The target is a copper chaperone from Cyclonatronum, or possibly one domain of it: MEDTINIRVEGMTCDGCSSRLKKQLEKHPQIQKAEVDHVNGIAMIAGEVTEAMVAEIVEATGFTYKGPDVVN

The starting binder is a nanobody (VHH) of 126 residues: QVQLQESGGGLVMTGGSLRLSCAVSGRTLYRYDIAWFRQAPGKEREFVSGMNWFLGITYSADSVKDRFTISRDKTKNTVYLQMNSLKPEDTAVYYCAAARNYRRSRLGDRNYYAYWGQGTQVTVSS

Folding the sequences together gives this model.
């Protein structure tokens, strides 16, 4: 069963940044789909994924992982 | 909170098509799952089709998956149900429902959804 992870990301300034991060996330074989919104600094990732996995990809892409986007 | 308004129901002949709309207001939909349910007279409300708004991932009940398509228009905060090849057994009140997703989507479970519209009647005649 697939889960979604919602995250916050800093350092994205344009649509090109959103597309680059989405592309890098979707290259991972355990990621089914990702969407990235650079305006709000958020992304949602579906698949067999962990926070650590997604954080590593975000940092490797050149952006800053700012933790899960949780509602309390 | 989230407010839902269905429209587009009506009377149609067997084999015809209808498109239902669900206008959503109150909040942005980025963290929401949206679904269509239906209830025929004397039956329980059943899942028809649903989607994760942001990702665009969809699921439909087996009974309708080759005839009904859920979609969205982000600029209008609106979810659609395109219903083709309609049959008399599709006659029901159709409800739009919404749930904030936190980690796992349970698109087919009516108890997952916290917000419901008033419903729109679809009647398919022979």
């Amino acid at each position: 069963m697939e889960d979604t992870i919602n995250i916050r990301v800093e350092g994205m300034t344009c649509d090109g940044c959103s597309s680059r991060l989405k592309k890098q996330l979707e290259k991972h074989p355990q990621i089914q789909k990702a969407e990235v919104d650079h305006v709000n600094g958020i992304a949602m990732i579906a698949g067999e994924v962990t926070e650590a996995m997604v954080a590593e990809i975000v940092e490797a892409t050149g952006f800053t992982y700012k933790g899960p986007d949780v509602v309390n | 909170q989230v407010q839902l308004q269905e429209s587009g129901g009506g009377l149609v002949m067997t084999g015809g098509s209808l498109r239902l709309s669900c206008a959503v207001s109150g909040r942005t939909l980025y963290r929401y799952d949206i679904a269509w349910f239906r209830q025929a007279p004397g039956k329980e409300r059943e899942f028809v089709s649903g989607m994760n708004w942001f990702l665009g991932i969809t699921y439909s009940a087996d009974s309708v998956k080759d005839r009904f398509t859920i979609s969205r228009d982000k600029t209008k905060n609106t979810v659609y149900l395109q219903m083709n090849s309609l049959k008399p057994e599709d006659t029901a009140v159709y409800y739009c429902a919404a749930a904030r997703n936190y980690r796992r989507s349970r698109l087919g479970d009516r108890n997952y959804y916290a917000y419901w519209g008033q419903g729109t009647q679809v009647t398919v005649s022979s």

Numbering runs sequentially along each chain, without an antibody scheme. Every structure and binding effect described here is computed rather than measured.

The site consists mostly of target strands, spanning D3 to R8, K33 to D37 and I42 to A46, along with loop residues N40 and P68 to V71. At the start, the binder's CDR1 rests Y30 on target I42 and R31 on target N6, and both hydrogen-bond to target D69. In CDR2, F54, L55 and I57 form a hydrophobic patch over target K33, E35, M44 and their neighbours. In CDR3, R100 lies against target V71, R103 hydrogen-bonds to target T4, and R104 forms a salt bridge with target D3.

Each trial mutates the baseline, meaning the best design so far.

## Trial 1

F54→M in CDR2 with R103→Y in CDR3 gives a poorer predicted binder. In the baseline, F54 covers target E35, D37, A43 and M44, while R103 pairs its backbone with that of target T4. The variant cannot be placed reliably, so its contacts offer no explanation.

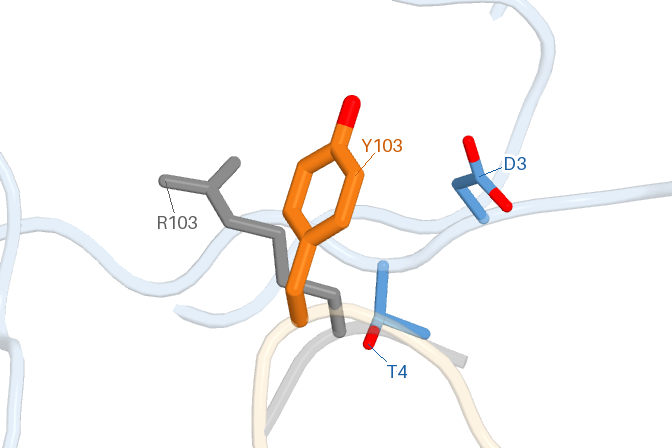
R103→Y near target D3 and T4, overlaid on the baseline pose, with the old side chain gray, the new one orange and target residues blue. In every panel, a dashed line is a polar contact in that particular model; the discussion ignores those that don't recur across predictions.

## Trial 2

With F54→L and R100→K, the nanobody is a far poorer predicted binder. Leucine offers less surface than the ring lying on target M44, and lysine keeps the charge beside target V71 but lacks arginine's flat tip. No dependable pose emerges, although both mutations look conservative.

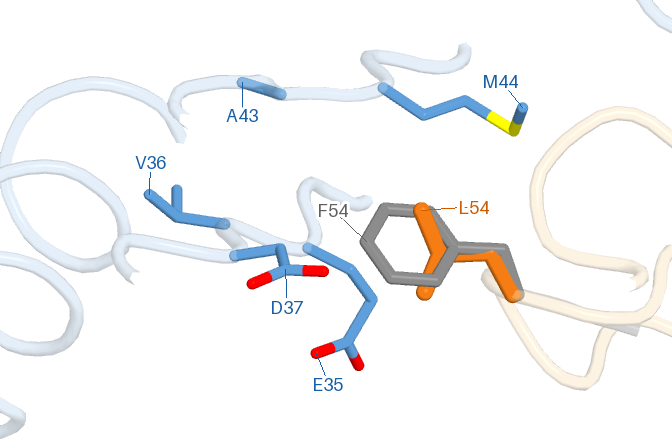
F54→L among target E35, V36, D37, A43 and M44.

## Trial 3

Combining R31→G in CDR1 with R103→Y makes a much poorer predicted binder. Glycine has no side chain to replace R31's contact with target N6 or its hydrogen bond to the target D69 backbone. That may contribute, but the pose is uncertain and position 103 changes too.

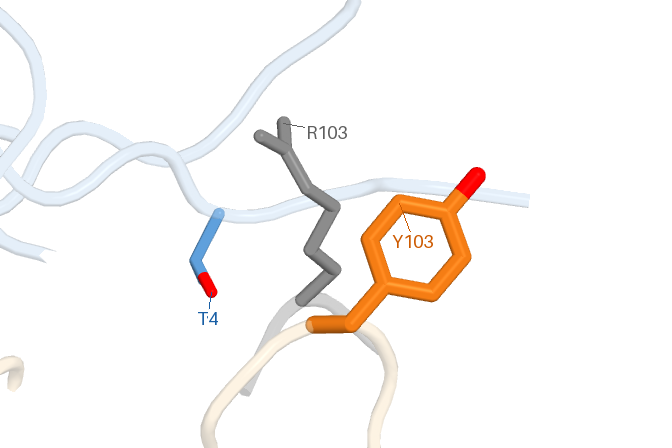
R103→Y beside target T4, overlaid on the baseline pose.

## Trial 4

N101→Y and R103→G, both in CDR3, yield a far poorer predicted binder. N101 only grazes target T4, N6 and M44. Tyrosine might crowd that spot, and glycine might loosen the backbone paired with target T4, though no trustworthy pose is available to check either idea.

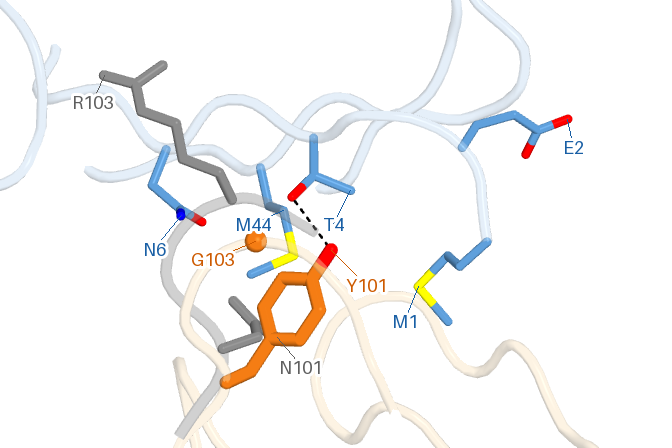
N101→Y and R103→G near target T4, N6 and M44.

## Trial 5

The variant carrying L55→V and R103→F is a much poorer predicted binder. L55 lies across target K33, A34, E35 and M44, and its backbone hydrogen-bonds to that K33. The shorter valine may not span this patch, but the variant's placement is unclear and F103 could also be responsible.

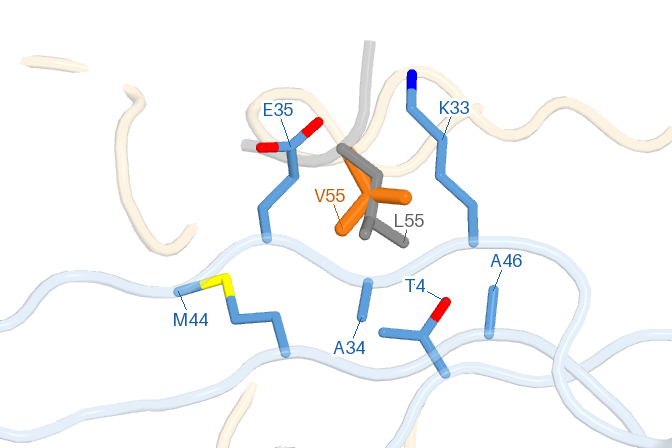
L55→V with target K33, A34, E35 and M44.

## Trial 6

Y30→M with L55→N produces a far poorer predicted binder. Methionine lacks the hydroxyl available to Y30 for hydrogen bonding with target D69, and asparagine puts a polar amide where leucine meets target M44. Either could be costly, and the model settles on no clear pose.

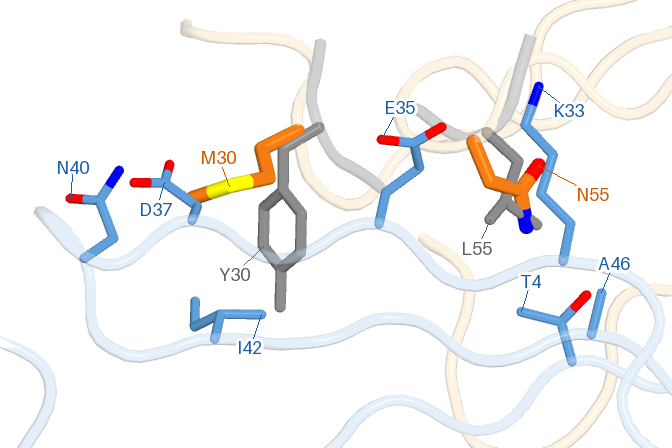
L55→N and Y30→M with target K33, E35, D37, N40 and I42.

## Trial 7

N101→V with R103→Y gives a better predicted binder, and both mutations enter the baseline. Where N101 made only glancing contact, V101 hydrogen-bonds through its backbone to target N6. Position 103 shifts its backbone pairing from target T4 to N6, and the tyrosine rests on target I5 and P68, nonpolar surfaces that suit a ring.

Elsewhere, Y30 gains packing and a hydrogen bond with target N40. R31 leaves target N6 and the D69 backbone for I42, and R100 comes off target V71. Since R103→Y also appears in the poorer variants of trials 1 and 3, its value probably depends on the accompanying mutation.

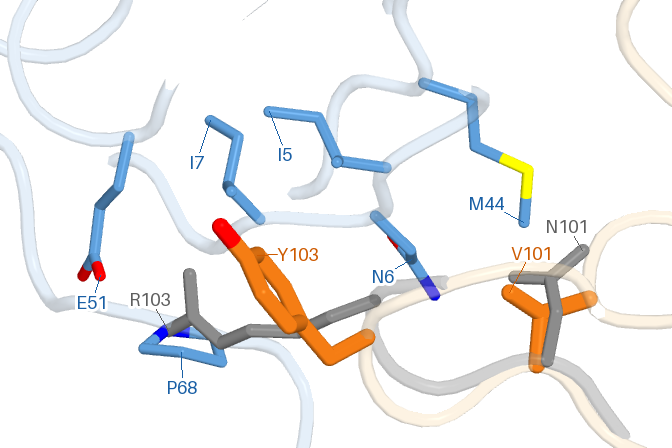
R103→Y and N101→V near target I5, N6, M44 and P68, with the old binder overlaid on the new pose.

## Trial 8

Introducing L55→F and Y103→N leaves a much poorer predicted binder. Asparagine removes the ring from target I5 and P68, while phenylalanine may be too bulky for leucine's place by target A34 and M44. Both explanations are inferences, as the variant has no reliable pose.

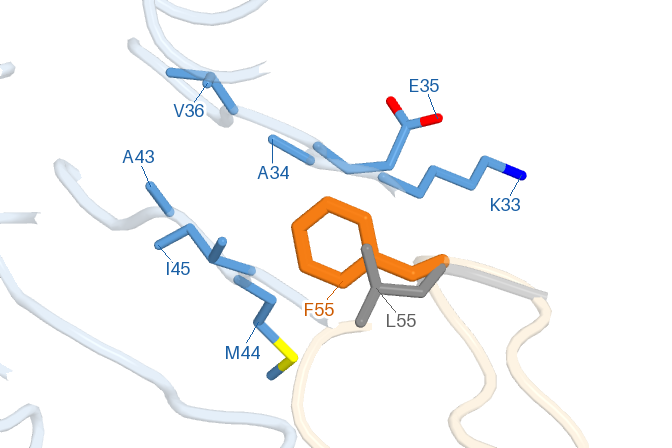
L55→F near target K33, A34, E35 and M44, overlaid on the baseline pose.

## Trial 9

F54→Y together with Y102→L makes a far poorer predicted binder. In the baseline, F54 touches target E35, V36, D37 and M44, while Y102 in CDR3 pairs with the target D69 backbone and leans on target V70. The mutations add a hydroxyl at 54 and a branched chain at 102, but the uncertain placement leaves the cause open.

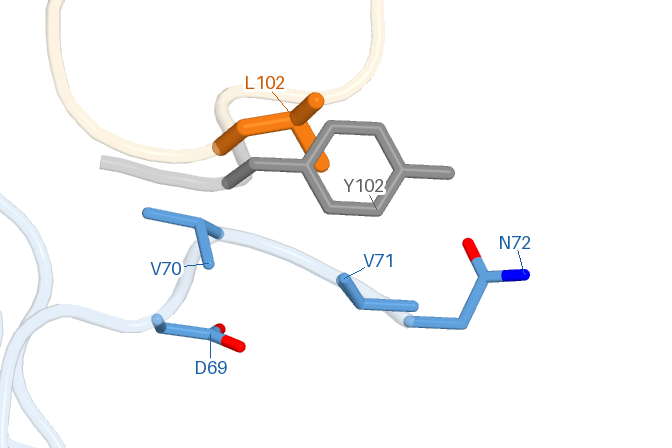
Y102→L beside target D69, V70, V71 and N72.

## Trial 10

After R104→Q and S105→L in CDR3, the design is a much poorer predicted binder. Neutral glutamine cannot keep R104's salt bridge to target D3. S105 sits against target T4, backbone bonded to backbone, where leucine may lack room. No convincing pose is found.

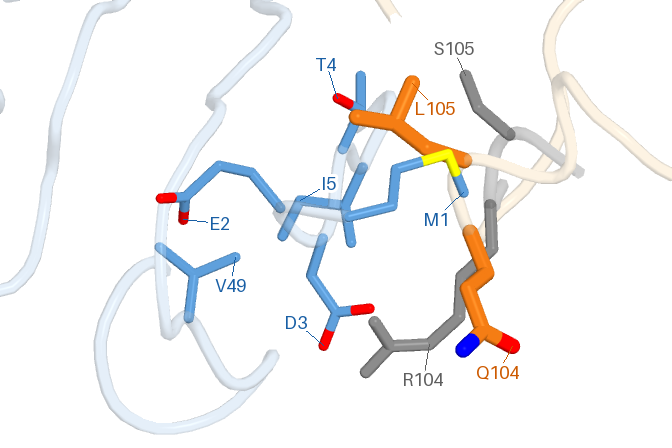
R104→Q and S105→L near target D3, T4 and I5, overlaid on the baseline pose.

## Trial 11

F54→M and Y102→G yield a better predicted binder, which becomes the baseline. M54 keeps the contacts with target E35, V36, D37 and M44 and also reaches target I42, plausibly because its flexible chain follows the surface. G102 gives up packing against target V70 but retains the backbone bond to target D69.

V101 now lies against target N6, and R100 returns to target V71, though close to the like charge of target R8. Neither mutation can be credited alone, especially as F54→M also belongs to the poorer pair in trial 1.

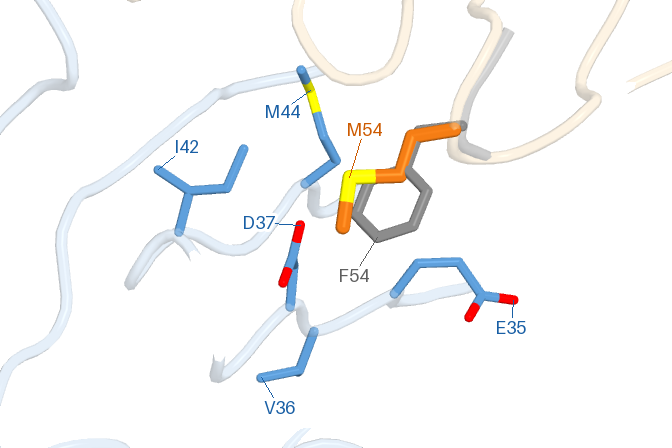
F54→M among target E35, V36, D37, I42 and M44.

## Trial 12

With G102→L and S105→T, the result is a far poorer predicted binder. L102 touches target V71 and T105 still touches target T4, but their backbone bonds to target D69 and T4 disappear. R100 and Y103 also lose hydrogen bonds to the backbones of target D69 and E51, respectively. Side-chain contact appears to be a weak substitute for backbone pairing here.

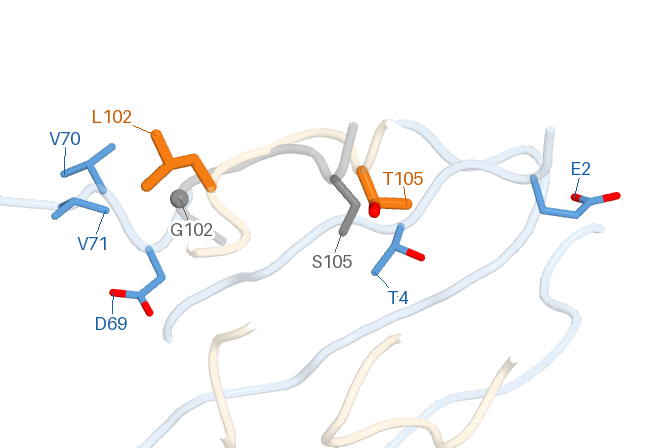
G102→L and S105→T with target T4, D69, V70 and V71.

## Trial 13

Y30→I in CDR1 and I57→T in CDR2 make a better predicted binder, and both are carried forward. I30 rests on target D37, replacing tyrosine's contacts with target N40 and I42. The smaller, more polar T57 only brushes target K33, against which isoleucine was packed.

In CDR3, G102 adds a backbone bond to target V70 and Y103 reaches target I7, while losing its bond to target E51. R31 is no longer near the like charge of target R8, and L55 leaves target T4. The benefit may therefore come indirectly, from how the whole binder sits.

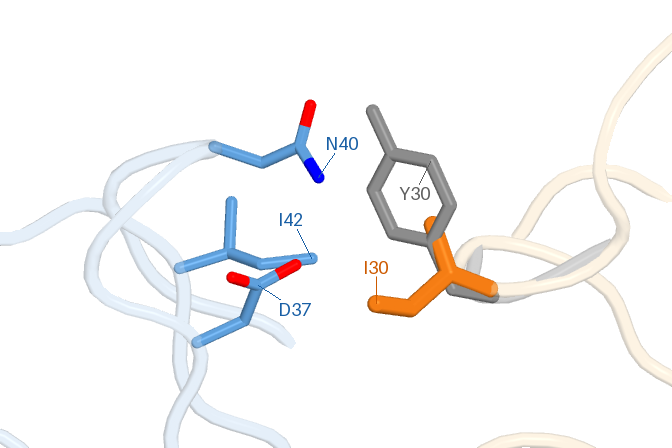
Y30→I beside target D37, N40 and I42.

## Trial 14

The pair M54→F and G102→F gives a poorer predicted binder. F54 loses methionine's contact with target I42, although I30 picks that residue up. F102 keeps the backbone bonds to target D69 and V70 and adds contact with target V70 and N72, while R100 trades packing on target V71 for a hydrogen bond to its backbone. Pairing thus does not require glycine, and the contacts do not clearly explain the decline.

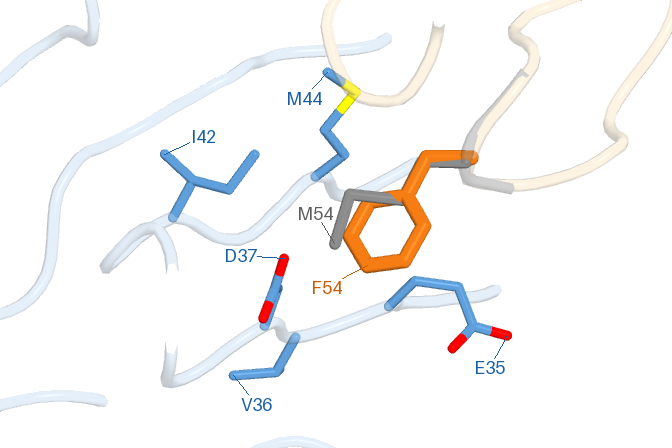
M54→F among target E35, V36, D37, I42 and M44.

## Trial 15

R31→N with L55→S results in a much poorer predicted binder. The baseline R31 rests on target I42 and forms a salt bridge with target D69, which asparagine cannot reproduce. Serine removes most of the nonpolar surface facing target A34 and M44. Both losses are plausible causes, but the variant cannot be positioned with confidence.

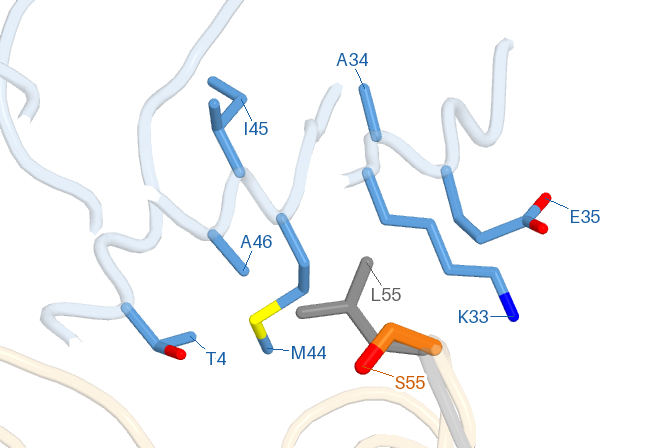
L55→S near target K33, A34, E35 and M44, overlaid on the baseline pose.

## Trial 16

Y103→N and R104→V make the nanobody a far poorer predicted binder. N103 loses tyrosine's packing on target I5, I7 and P68 and its backbone bond to target N6. V104 loses the salt bridge to target D3 and hardly reaches the target. The flanking G102 and S105 lose their backbone pairing too, suggesting that one or both of the original side chains hold this stretch in register.

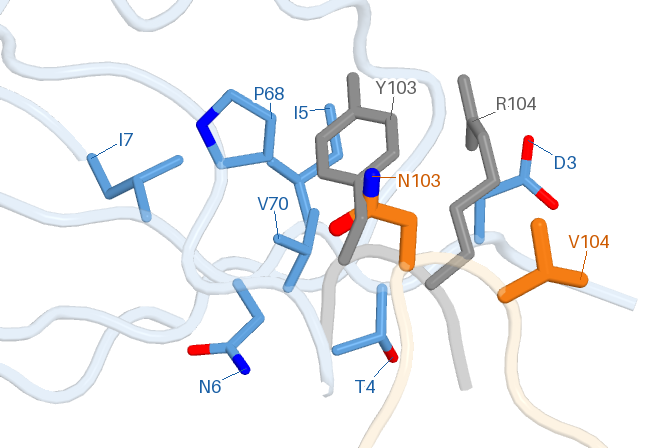
Y103→N and R104→V with target D3, I5, N6, I7 and P68.

## Trial 17

Mutating N52→R in CDR2 and S105→F gives a much poorer predicted binder. N52 lies at the fringe of target T4 and M44, and S105 is paired with target T4. Both replacements are far larger and may crowd this area, though there is no reliable pose to confirm it.

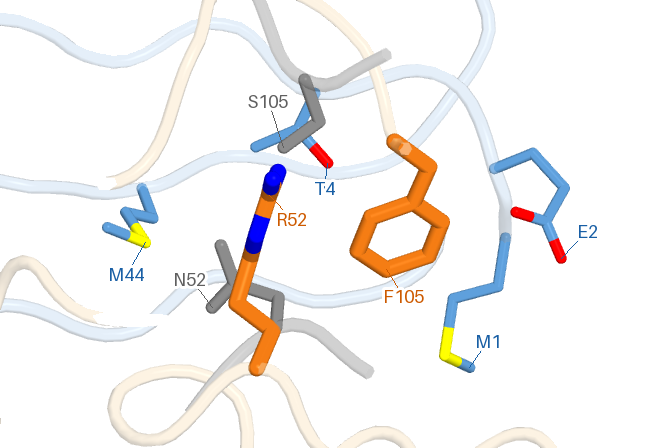
N52→R and S105→F near target M1, E2, T4 and M44.

## Trial 18

The design with R31→Y and R100→K is a far poorer predicted binder. Y31 hydrogen-bonds to target D37 and N40 and lies against target N40, I42 and M44, and K100 still touches target V71. However, neither position keeps its salt bridge to target D69, and G102 loses its backbone bond there. I30 also comes off target D37, and M54 off target I42. The new contacts apparently do not compensate.

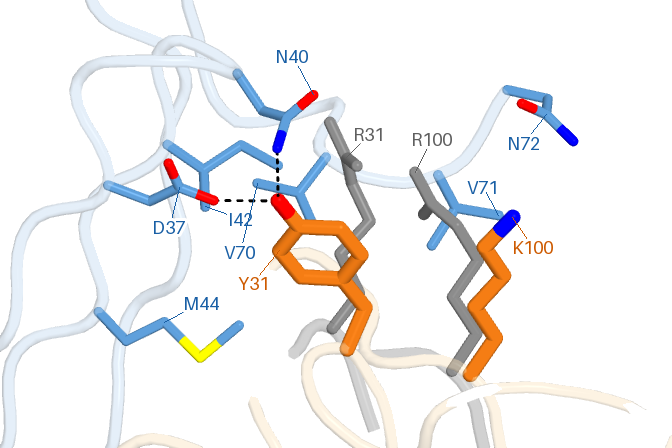
R31→Y and R100→K with target D37, N40, I42, M44 and V71.

## Trial 19

L55→R and T57→I produce a much poorer predicted binder. Isoleucine restores the residue that earlier lay against target K33, while arginine brings a long, positive side chain to leucine's patch beside that lysine. Arginine is the likelier cause, but the pose is unresolved and neither mutation is tested alone.

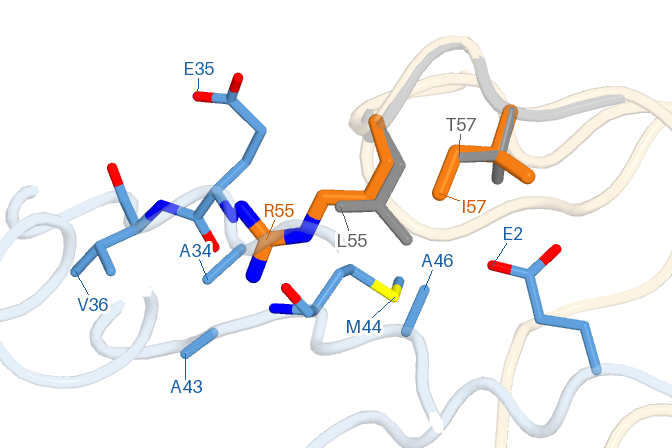
L55→R and T57→I near target A34, E35 and M44, overlaid on the baseline pose.

## The resulting design

The best design is the baseline from trial 13: QVQLQESGGGLVMTGGSLRLSCAVSGRTLIRYDIAWFRQAPGKEREFVSGMNWMLGTTYSADSVKDRFTISRDKTKNTVYLQMNSLKPEDTAVYYCAAARVGYRSRLGDRNYYAYWGQGTQVTVSS

It carries Y30→I, F54→M, I57→T, N101→V, Y102→G and R103→Y. It is a far better predicted binder than the start, and its interface is modelled with confidence.

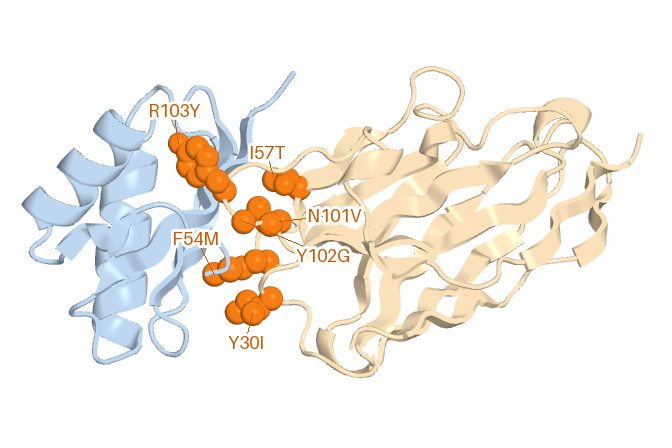
The whole final complex, with the target pale blue, the binder pale orange and side chains that differ from the start as orange spheres.

## What this target wants

The predictions favor a CDR3 whose backbone hydrogen-bonds to the target: V101 and Y103 to target N6, G102 to target D69 and V70, and S105 to target T4. The favored side chains are compact and nonpolar at 101, minimal at 102, aromatic at 103 over target I5, I7 and P68, positive at 104 opposite target D3, and small at 105.

In CDR2 they favor flexible, nonpolar methionine at 54 and leucine at 55, both on the strand face around target M44. Arginines at binder positions 31 and 100 complement target D69, while I30 and T57 make more limited contact.

Because mutations come in pairs, preferences at single positions remain inferences. With that caution, the predictions argue against replacing L55, enlarging 52 or 105, or giving up the ring at 103 or the arginine salt bridges. They also disfavor new side-chain contacts that come at the cost of CDR3's backbone pairing.